# Substitutions in a nanobody against a bacterial alpha/beta hydrolase

The target was a bacterial protein of the alpha/beta hydrolase family, possibly a single domain of it. Its binding site was a largely helical surface, with hydrophobic side chains bordered by charged residues and loops.

Target sequence: MLAYDMRNFGHSGAANGGVFTVGRYESRDVIGSLNYVRSRADTRDMTIGLFSRCVGCNATMFAMTRRPEAFEGVRCMASPQPLSSGVALQRALERFGLPAHYIDDLNERIRLQTSFTIDEFSPVPWAKSVTIPTFLYQVRDDLYTRPSDIQAMHDNIPATEKELHWIEGTTRRWDGYTYFQREPAQILKWFGRFMA

Starting nanobody (VHH): QVQLQESGGGLVQAGGSLRLSCAASGTPIYAYVMGWYRQAPGKERELVAGIGINGRTKYADSVKSRFTISRDNAKNTVYLQMNSLKPEDTAVYYCAALDFFSGFYEYWGQGTQVTVSS

Structure prediction before any mutation:
Amino acid sequence: MLAYDMRNFGHSGAANGGVFTVGRYESRDVIGSLNYVRSRADTRDMTIGLFSRCVGCNATMFAMTRRPEAFEGVRCMASPQPLSSGVALQRALERFGLPAHYIDDLNERIRLQTSFTIDEFSPVPWAKSVTIPTFLYQVRDDLYTRPSDIQAMHDNIPATEKELHWIEGTTRRWDGYTYFQREPAQILKWFGRFMA
Amino acid sequence: QVQLQESGGGLVQAGGSLRLSCAASGTPIYAYVMGWYRQAPGKERELVAGIGINGRTKYADSVKSRFTISRDNAKNTVYLQMNSLKPEDTAVYYCAALDFFSGFYEYWGQGTQVTVSS
């Protein structure tokens, strides 16, 4: 099993001239990780499953869009807490009591630095390239997502074996990241189905 | 790690002025949406003023024309100039920053007390 996340989103932004691209440039790290595992004598014959959380999920989906052949032989994926950066900014502006059009100013600056807008970093269209069995899980009521956006990511996945599990009873995004440690049975069953 | 430190609060007579400062450390703020909030005893925290990354501002109706938010990127500092202060402006004032890179990190200062005597 290959596990990765793009921890500390702020750190990733610094590497791109202070602008965070939310998985577009980070997808190179996903491809690099697969190549590394495949090149080593101790890991190249292992069965590969992915555990890709938050922005790592975005990066993985984008990598599947760009280089689908790199994922041949990958058996399945589990992805905690997927995130659309545009939605997260909308939710933050709502909580701050600030106008949604502040995102337009942000898009202008991002476009000048990266040639993209925030909505062009969305994983929702990239989910259409996910052809491997995929298990998504998300805190329904977290402050950074909309359930409809997460549902759209799931619904766009063409893989016939796919699931979306909602974590209820909390608003804390961190409770989604620790879900596997607390309730491992469902996720281990997922990997057991496809990695055997 | 981003840290916000407010200063410039205190006791002032009605009709007077104060300038609050919010010094940021741990990251440059030029890409952050910044805001000032206040909370009076027994009331919910409310937006006072916000400033977008391109300098666009928003003010609560109760402070329009009296308060001005500004940003000094060279000093990594956001200011709130408060003129014509009224007793109802008495509150703890908080600085807040929205992380431009992720959109889901919010940073808050510890607050500074502003007390306007009649």

All structures were predicted, and every binding outcome was computed from them rather than measured. Numbering is sequential along each chain, and residues belong to the nanobody unless assigned to the target.

In the starting model, CDR2 lay against target His101, Tyr102, Asp105 and Arg109, while framework Tyr37 and several CDR3 residues met target Phe96. Each design was made from and compared with the current lead, initially the starting nanobody. Substitutions were carried forward only when a design became the lead.

## 1. V33I and G52L

The design with V33I and G52L ranked lower than the current lead. Val33 in CDR1 had rested against target Tyr102, which Gly52 in CDR2 grazed. The variant could not be placed reliably, so crowding around that ring was only a possible explanation.

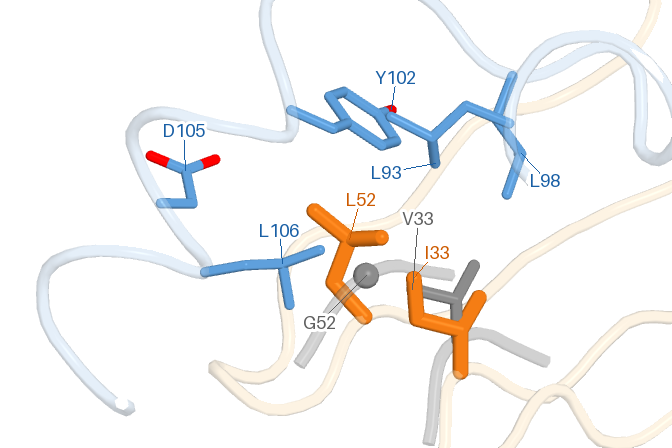
V33I and G52L with target Tyr102 and Leu106, showing old side chains in gray, new ones in orange and target residues in blue. Only one of the repeated predictions is pictured each time, with dashes for its possible hydrogen bonds; only those that persist from model to model count as bonds in the text.

## 2. Y30S, K58R and S102D

With Y30S, K58R and S102D, predicted binding was much weaker. Tyr30 had made a backbone hydrogen bond to target Arg109, Lys58 had lain against target Pro99, and Ser102 had no consistent partner. No dependable binding geometry emerged to explain the loss.

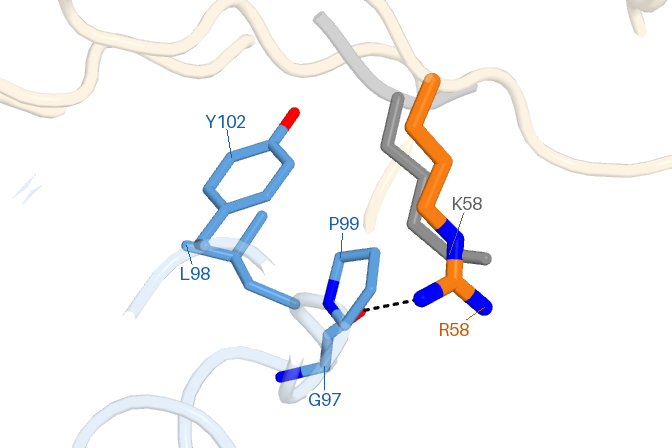
K58R with target Pro99 and Tyr102.

## 3. G52Y, L98W, D99H and F104Y

Combining G52Y, L98W, D99H and F104Y gave a design that scored far below the current lead. In CDR3, Leu98 had contacted target Ala92 and Phe96, Phe104 had contacted target Leu83 and Ala88, and Asp99 had no regular contact. Large rings at positions 52 and 98 may have been difficult to accommodate, but the variant's placement was uncertain.

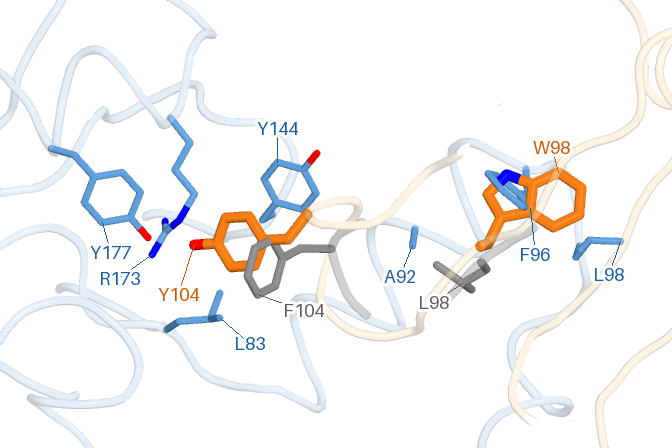
F104Y and L98W superimposed on the earlier pose, with target Leu83, Ala92 and Phe96.

## 4. I51Y, A97T and F101R

I51Y, A97T and F101R made the nanobody less likely to bind, by the model. Phe101 had packed against target loop residue Phe20, while Ile51 and Ala97 had brushed target Tyr102 and Phe96, respectively. Arginine may have suited the aromatic partner poorly, although the new contacts could not be established.

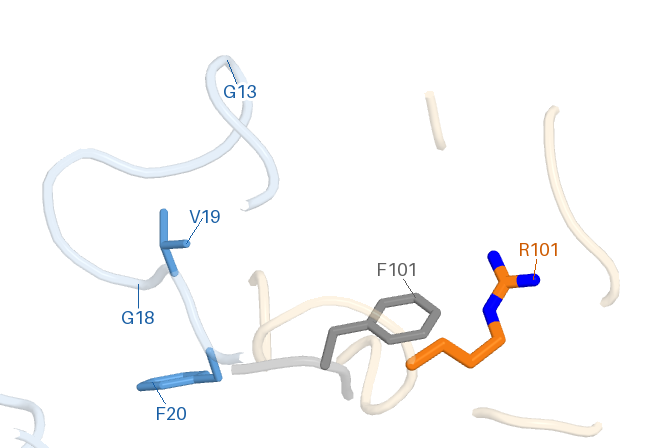
F101R with target Gly18, Val19 and Phe20.

## 5. I53E, F100R and G103A

Together, I53E, F100R and G103A were predicted to weaken binding greatly. Ile53 and Phe100 had both lain against target Leu106, whereas Gly103 had no stable contact. Placing two charges beside that leucine was plausibly costly, but the complex was too uncertain to confirm this.

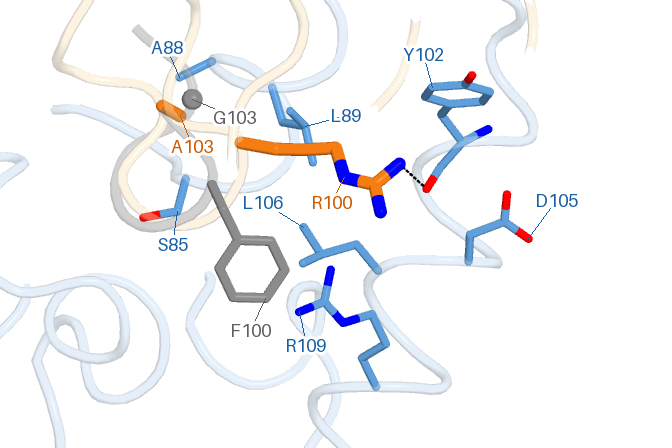
F100R and G103A with target Leu89, Leu106 and Arg109.

## 6. A97D and F100Y

The A97D and F100Y pair ranked far lower. Ala97 had sat at the edge of target Phe96, and Phe100 against target Leu106. Both substitutions added polarity near hydrophobic surface, a possible cause that remained unverified without a reliable pose.

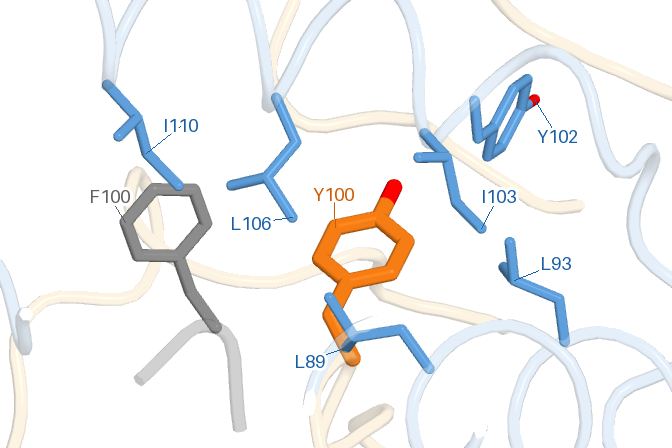
F100Y superimposed on the earlier pose, with target Leu89, Leu93 and Leu106.

## 7. D99W and F101A

D99W with F101A left predicted binding about the same, and the current lead was retained. Neither aspartate nor tryptophan at position 99 engaged the target consistently. Ala101 only grazed target Phe20 and Val22, where Phe101 had packed against the former. That ring therefore seemed dispensable, unless Trp99 compensated indirectly.

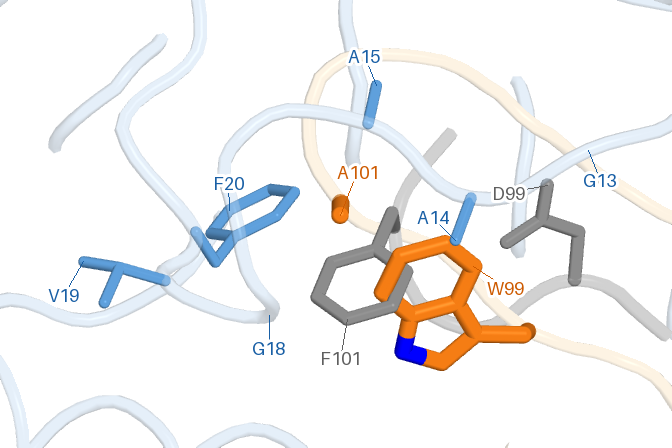
F101A and D99W with target Gly18, Val19 and Phe20.

## 8. V33L, G50I, N54D and G103M

The design carrying V33L, G50I, N54D and G103M was far less likely to bind, by the model. Val33 and Gly50 had bordered target Tyr102, and Asn54 had contacted target Asp105. Crowding of the tyrosine and repulsion between aspartates were both plausible, though no convincing arrangement was found.

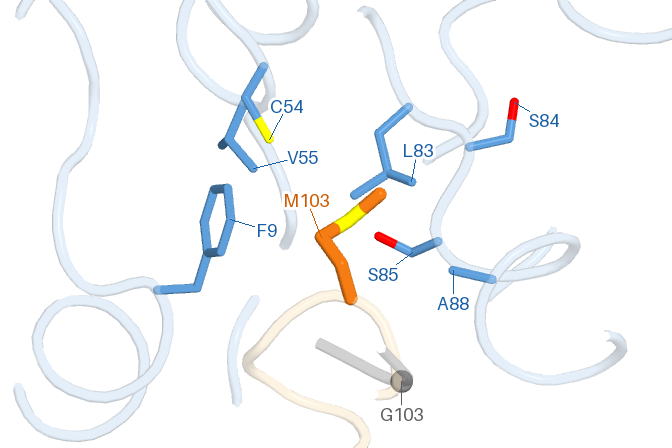
G103M superimposed on the earlier pose, with target Phe9, Leu83 and Ala88.

## 9. A97D and S102T

With A97D and S102T, the nanobody scored far below the current lead. Ala97 had lightly touched target Phe96, Ser102 had no steady partner, and their replacements could not be located with confidence. This second large loss involving A97D suggested that charge was poorly tolerated there, although the substitution was never tested alone.

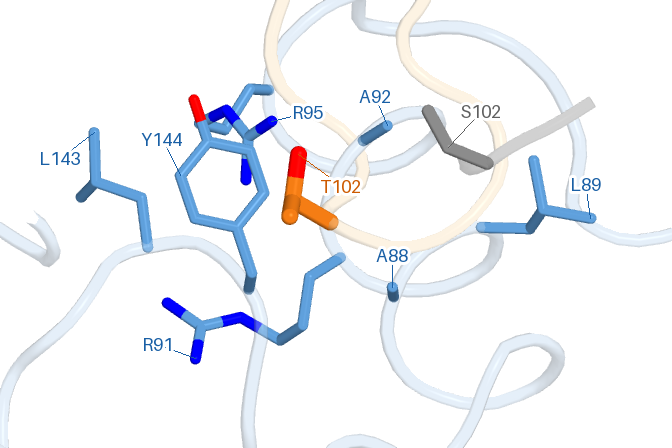
S102T superimposed on the earlier pose, with target Ala88, Arg91 and Tyr144.

## 10. A97T, S102P and Y105W

After A97T, S102P and Y105W, predicted binding was much weaker. Of the original residues, only Tyr105 had made substantial contact, with target Phe9. Threonine's branching or proline's rigidity might have reshaped CDR3, but the uncertain complex left the cause open.

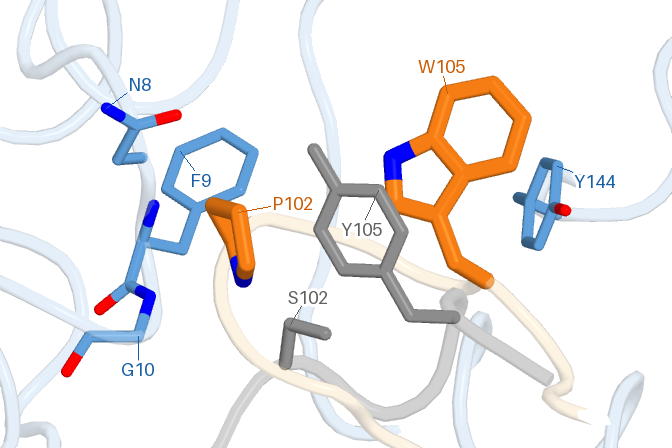
S102P and Y105W superimposed on the earlier pose, with target Phe9 and Tyr144.

## 11. T57Y, S102L, G103M and F104A

The combination of T57Y, S102L, G103M and F104A ranked lower. Alanine removed the ring that had covered target Leu83 and Ala88, while the other three positions had offered little contact. Lost packing may have contributed, although the variant had no well-defined placement.

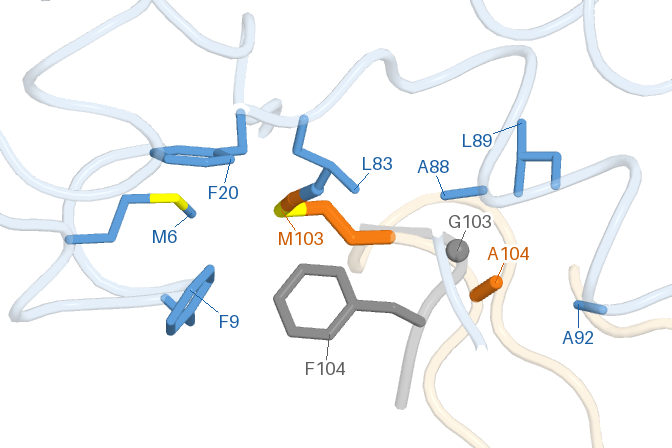
F104A and G103M with target Leu83, Ala88 and Leu89.

## 12. K58N and S102R

The design with K58N and S102R ranked higher and became the current lead. Asn58 kept the contact with target Pro99 and added a hydrogen bond to target Tyr102. Arg102 brushed target Gly18 and Phe20, and Glu106 lost its salt bridge to target Arg95. The short amide may have suited the tyrosine better than lysine did, but its effect was not separated from that of S102R.

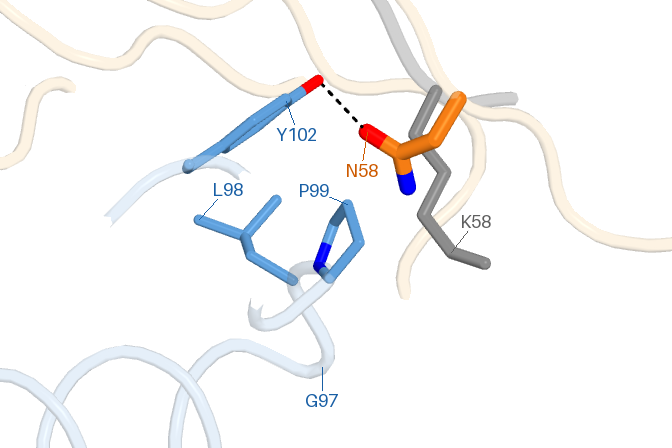
K58N with target Pro99 and Tyr102.

## 13. Y30E, I53M and G103W

Adding Y30E, I53M and G103W was predicted to strengthen binding, and all three were carried forward. Glu30 made a backbone hydrogen bond to target Arg109, which Tyr30 had only grazed in design 12. Ile53 had contacted target Asp105, Leu106 and Arg109, whereas Met53 kept only the leucine. Position 103 exchanged a marginal contact with target Phe20 for one with target Tyr144, and Phe101 regained packing against target Phe20. These mixed changes identified no single cause.

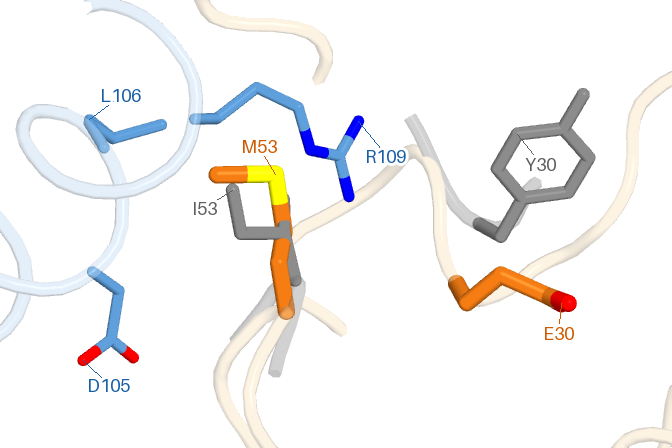
I53M and Y30E with target Asp105, Leu106 and Arg109.

## 14. N58P and F100I

The N58P and F100I variant scored below the current lead, now design 13. Pro58 still lay against target Pro99 and Tyr102 but could not reproduce asparagine's hydrogen bond to the tyrosine. Ile100 retained target Leu89 and Leu106, trading target Ala92 and Leu93 for target Phe20 and Ile110. Among other shifts, Arg56 lost its bond to the backbone of target His101. Either the altered hydrogen bonding or the shifted packing could have been responsible.

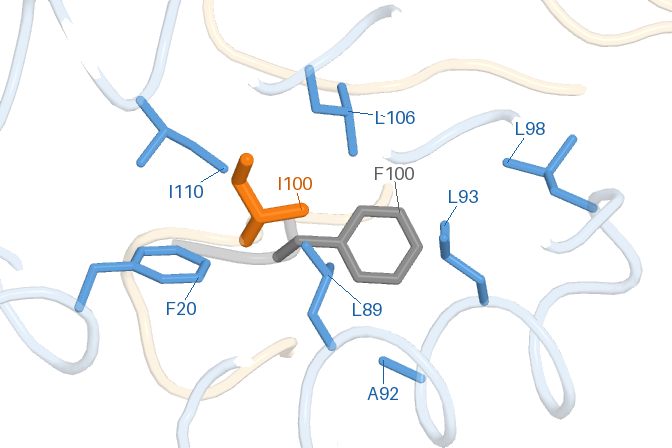
F100I with target Phe20, Leu89, Leu106 and Ile110.

## 15. I51V, N54S, R56T and T57I

With I51V, N54S, R56T and T57I in CDR2, predicted binding was weaker. Thr56 replaced arginine's salt bridge to target Asp105 with a hydrogen bond and lost the bond to the target His101 backbone. Ser54 still bonded to target Asp105 but no longer to target Glu108. Positions 51 and 57 changed little, while Phe101 lost its packing against target Leu106. The shorter, neutral side chains probably served this acidic patch less well.

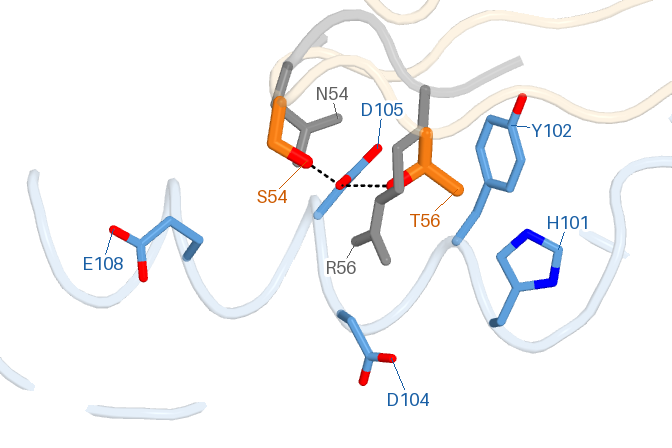
R56T and N54S with target His101, Asp105 and Glu108.

## 16. N54K and N58W

N54K and N58W produced a design that ranked lower. Lys54 lay against target Glu108 without forming a salt bridge, and asparagine's hydrogen bonds to target Asp105 and Glu108 disappeared. Trp58 kept target Pro99 but lost both packing and hydrogen bonding with target Tyr102. Arg56 also lost its bond to target His101. Added bulk apparently did not make up for well-placed amides.

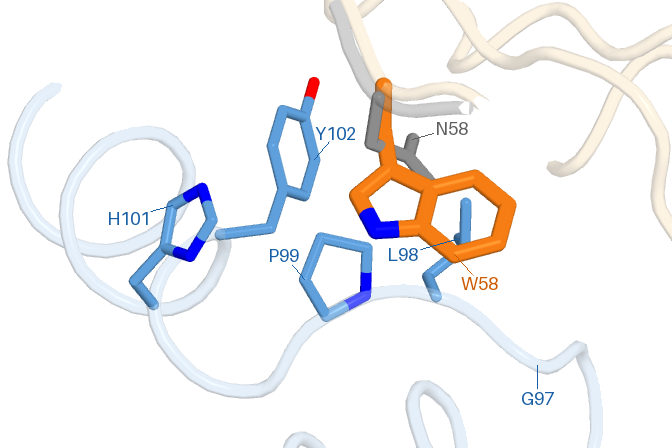
N58W with target Pro99, His101 and Tyr102.

## 17. F100L, F101L, F104P and E106M

With F100L, F101L, F104P and E106M in CDR3, the design scored above the current lead and replaced it. Leu100 kept target Leu89 and Leu106, exchanging target Ala92 and Leu93 for target Tyr102. Leu101 packed less widely than phenylalanine but retained target Leu106 and formed a backbone-to-backbone hydrogen bond with target Phe20.

Pro104 preserved contacts with target Ala88, Leu89, Ala92 and Tyr144, and Met106 offered target Phe96 an uncharged neighbor. Trp103 gained packing against target Arg173, as did Met53 against target Asp105. Smaller hydrophobic residues may have let the loop settle more favorably, although no substitution was isolated.

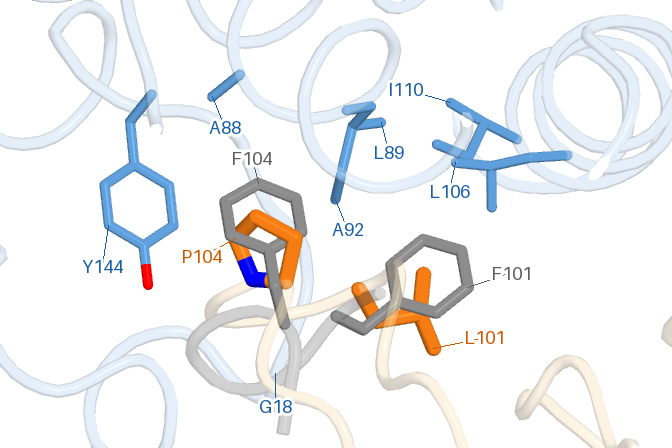
F104P and F101L with target Ala88, Leu89, Leu106 and Tyr144.

## Overall design and target preferences

Design 17 was the best overall, carrying Y30E, I53M, K58N, F100L, F101L, S102R, G103W, F104P and E106M. It ranked far higher than the starting nanobody, and its interface was predicted with moderate confidence.

Final sequence: QVQLQESGGGLVQAGGSLRLSCAASGTPIEAYVMGWYRQAPGKERELVAGIGMNGRTNYADSVKSRFTISRDNAKNTVYLQMNSLKPEDTAVYYCAALDLLRWPYMYWGQGTQVTVSS

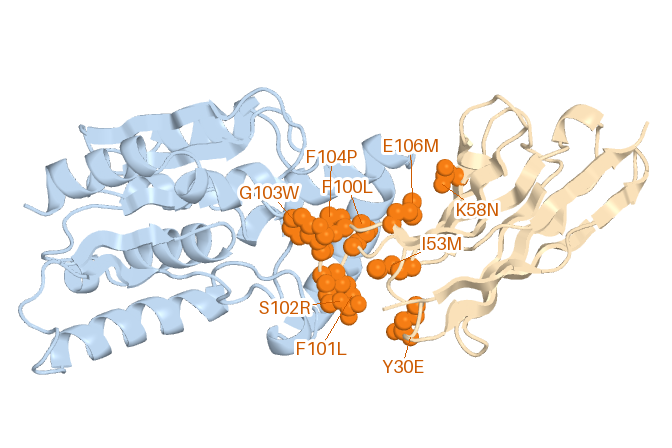
The final complex, with the target in pale blue, the nanobody in pale orange and side chains differing from the start as orange spheres.

The predictions favored a polar CDR2 network: Asn58 and nearby backbone groups bonding to target Tyr102, Arg56 pairing with target Asp105, and Asn54 reaching target Glu108. Alongside it, they favored hydrophobic cover for target Leu106 from Met53, Leu100 and Leu101, and for target Phe96 from Tyr37, Leu98, Met106 and Trp108. Trp103 and Pro104 covered the surface around target Tyr144, and aromatic rings were not required at positions 100, 101 or 104.

The predictions disfavored designs with larger residues at positions 33, 50 or 52, aspartate or threonine at 97, charged or polar groups at 53 or 100, or replacements that broke the CDR2 hydrogen bonds. Because substitutions always came in groups, these preferences for individual positions remained inferences.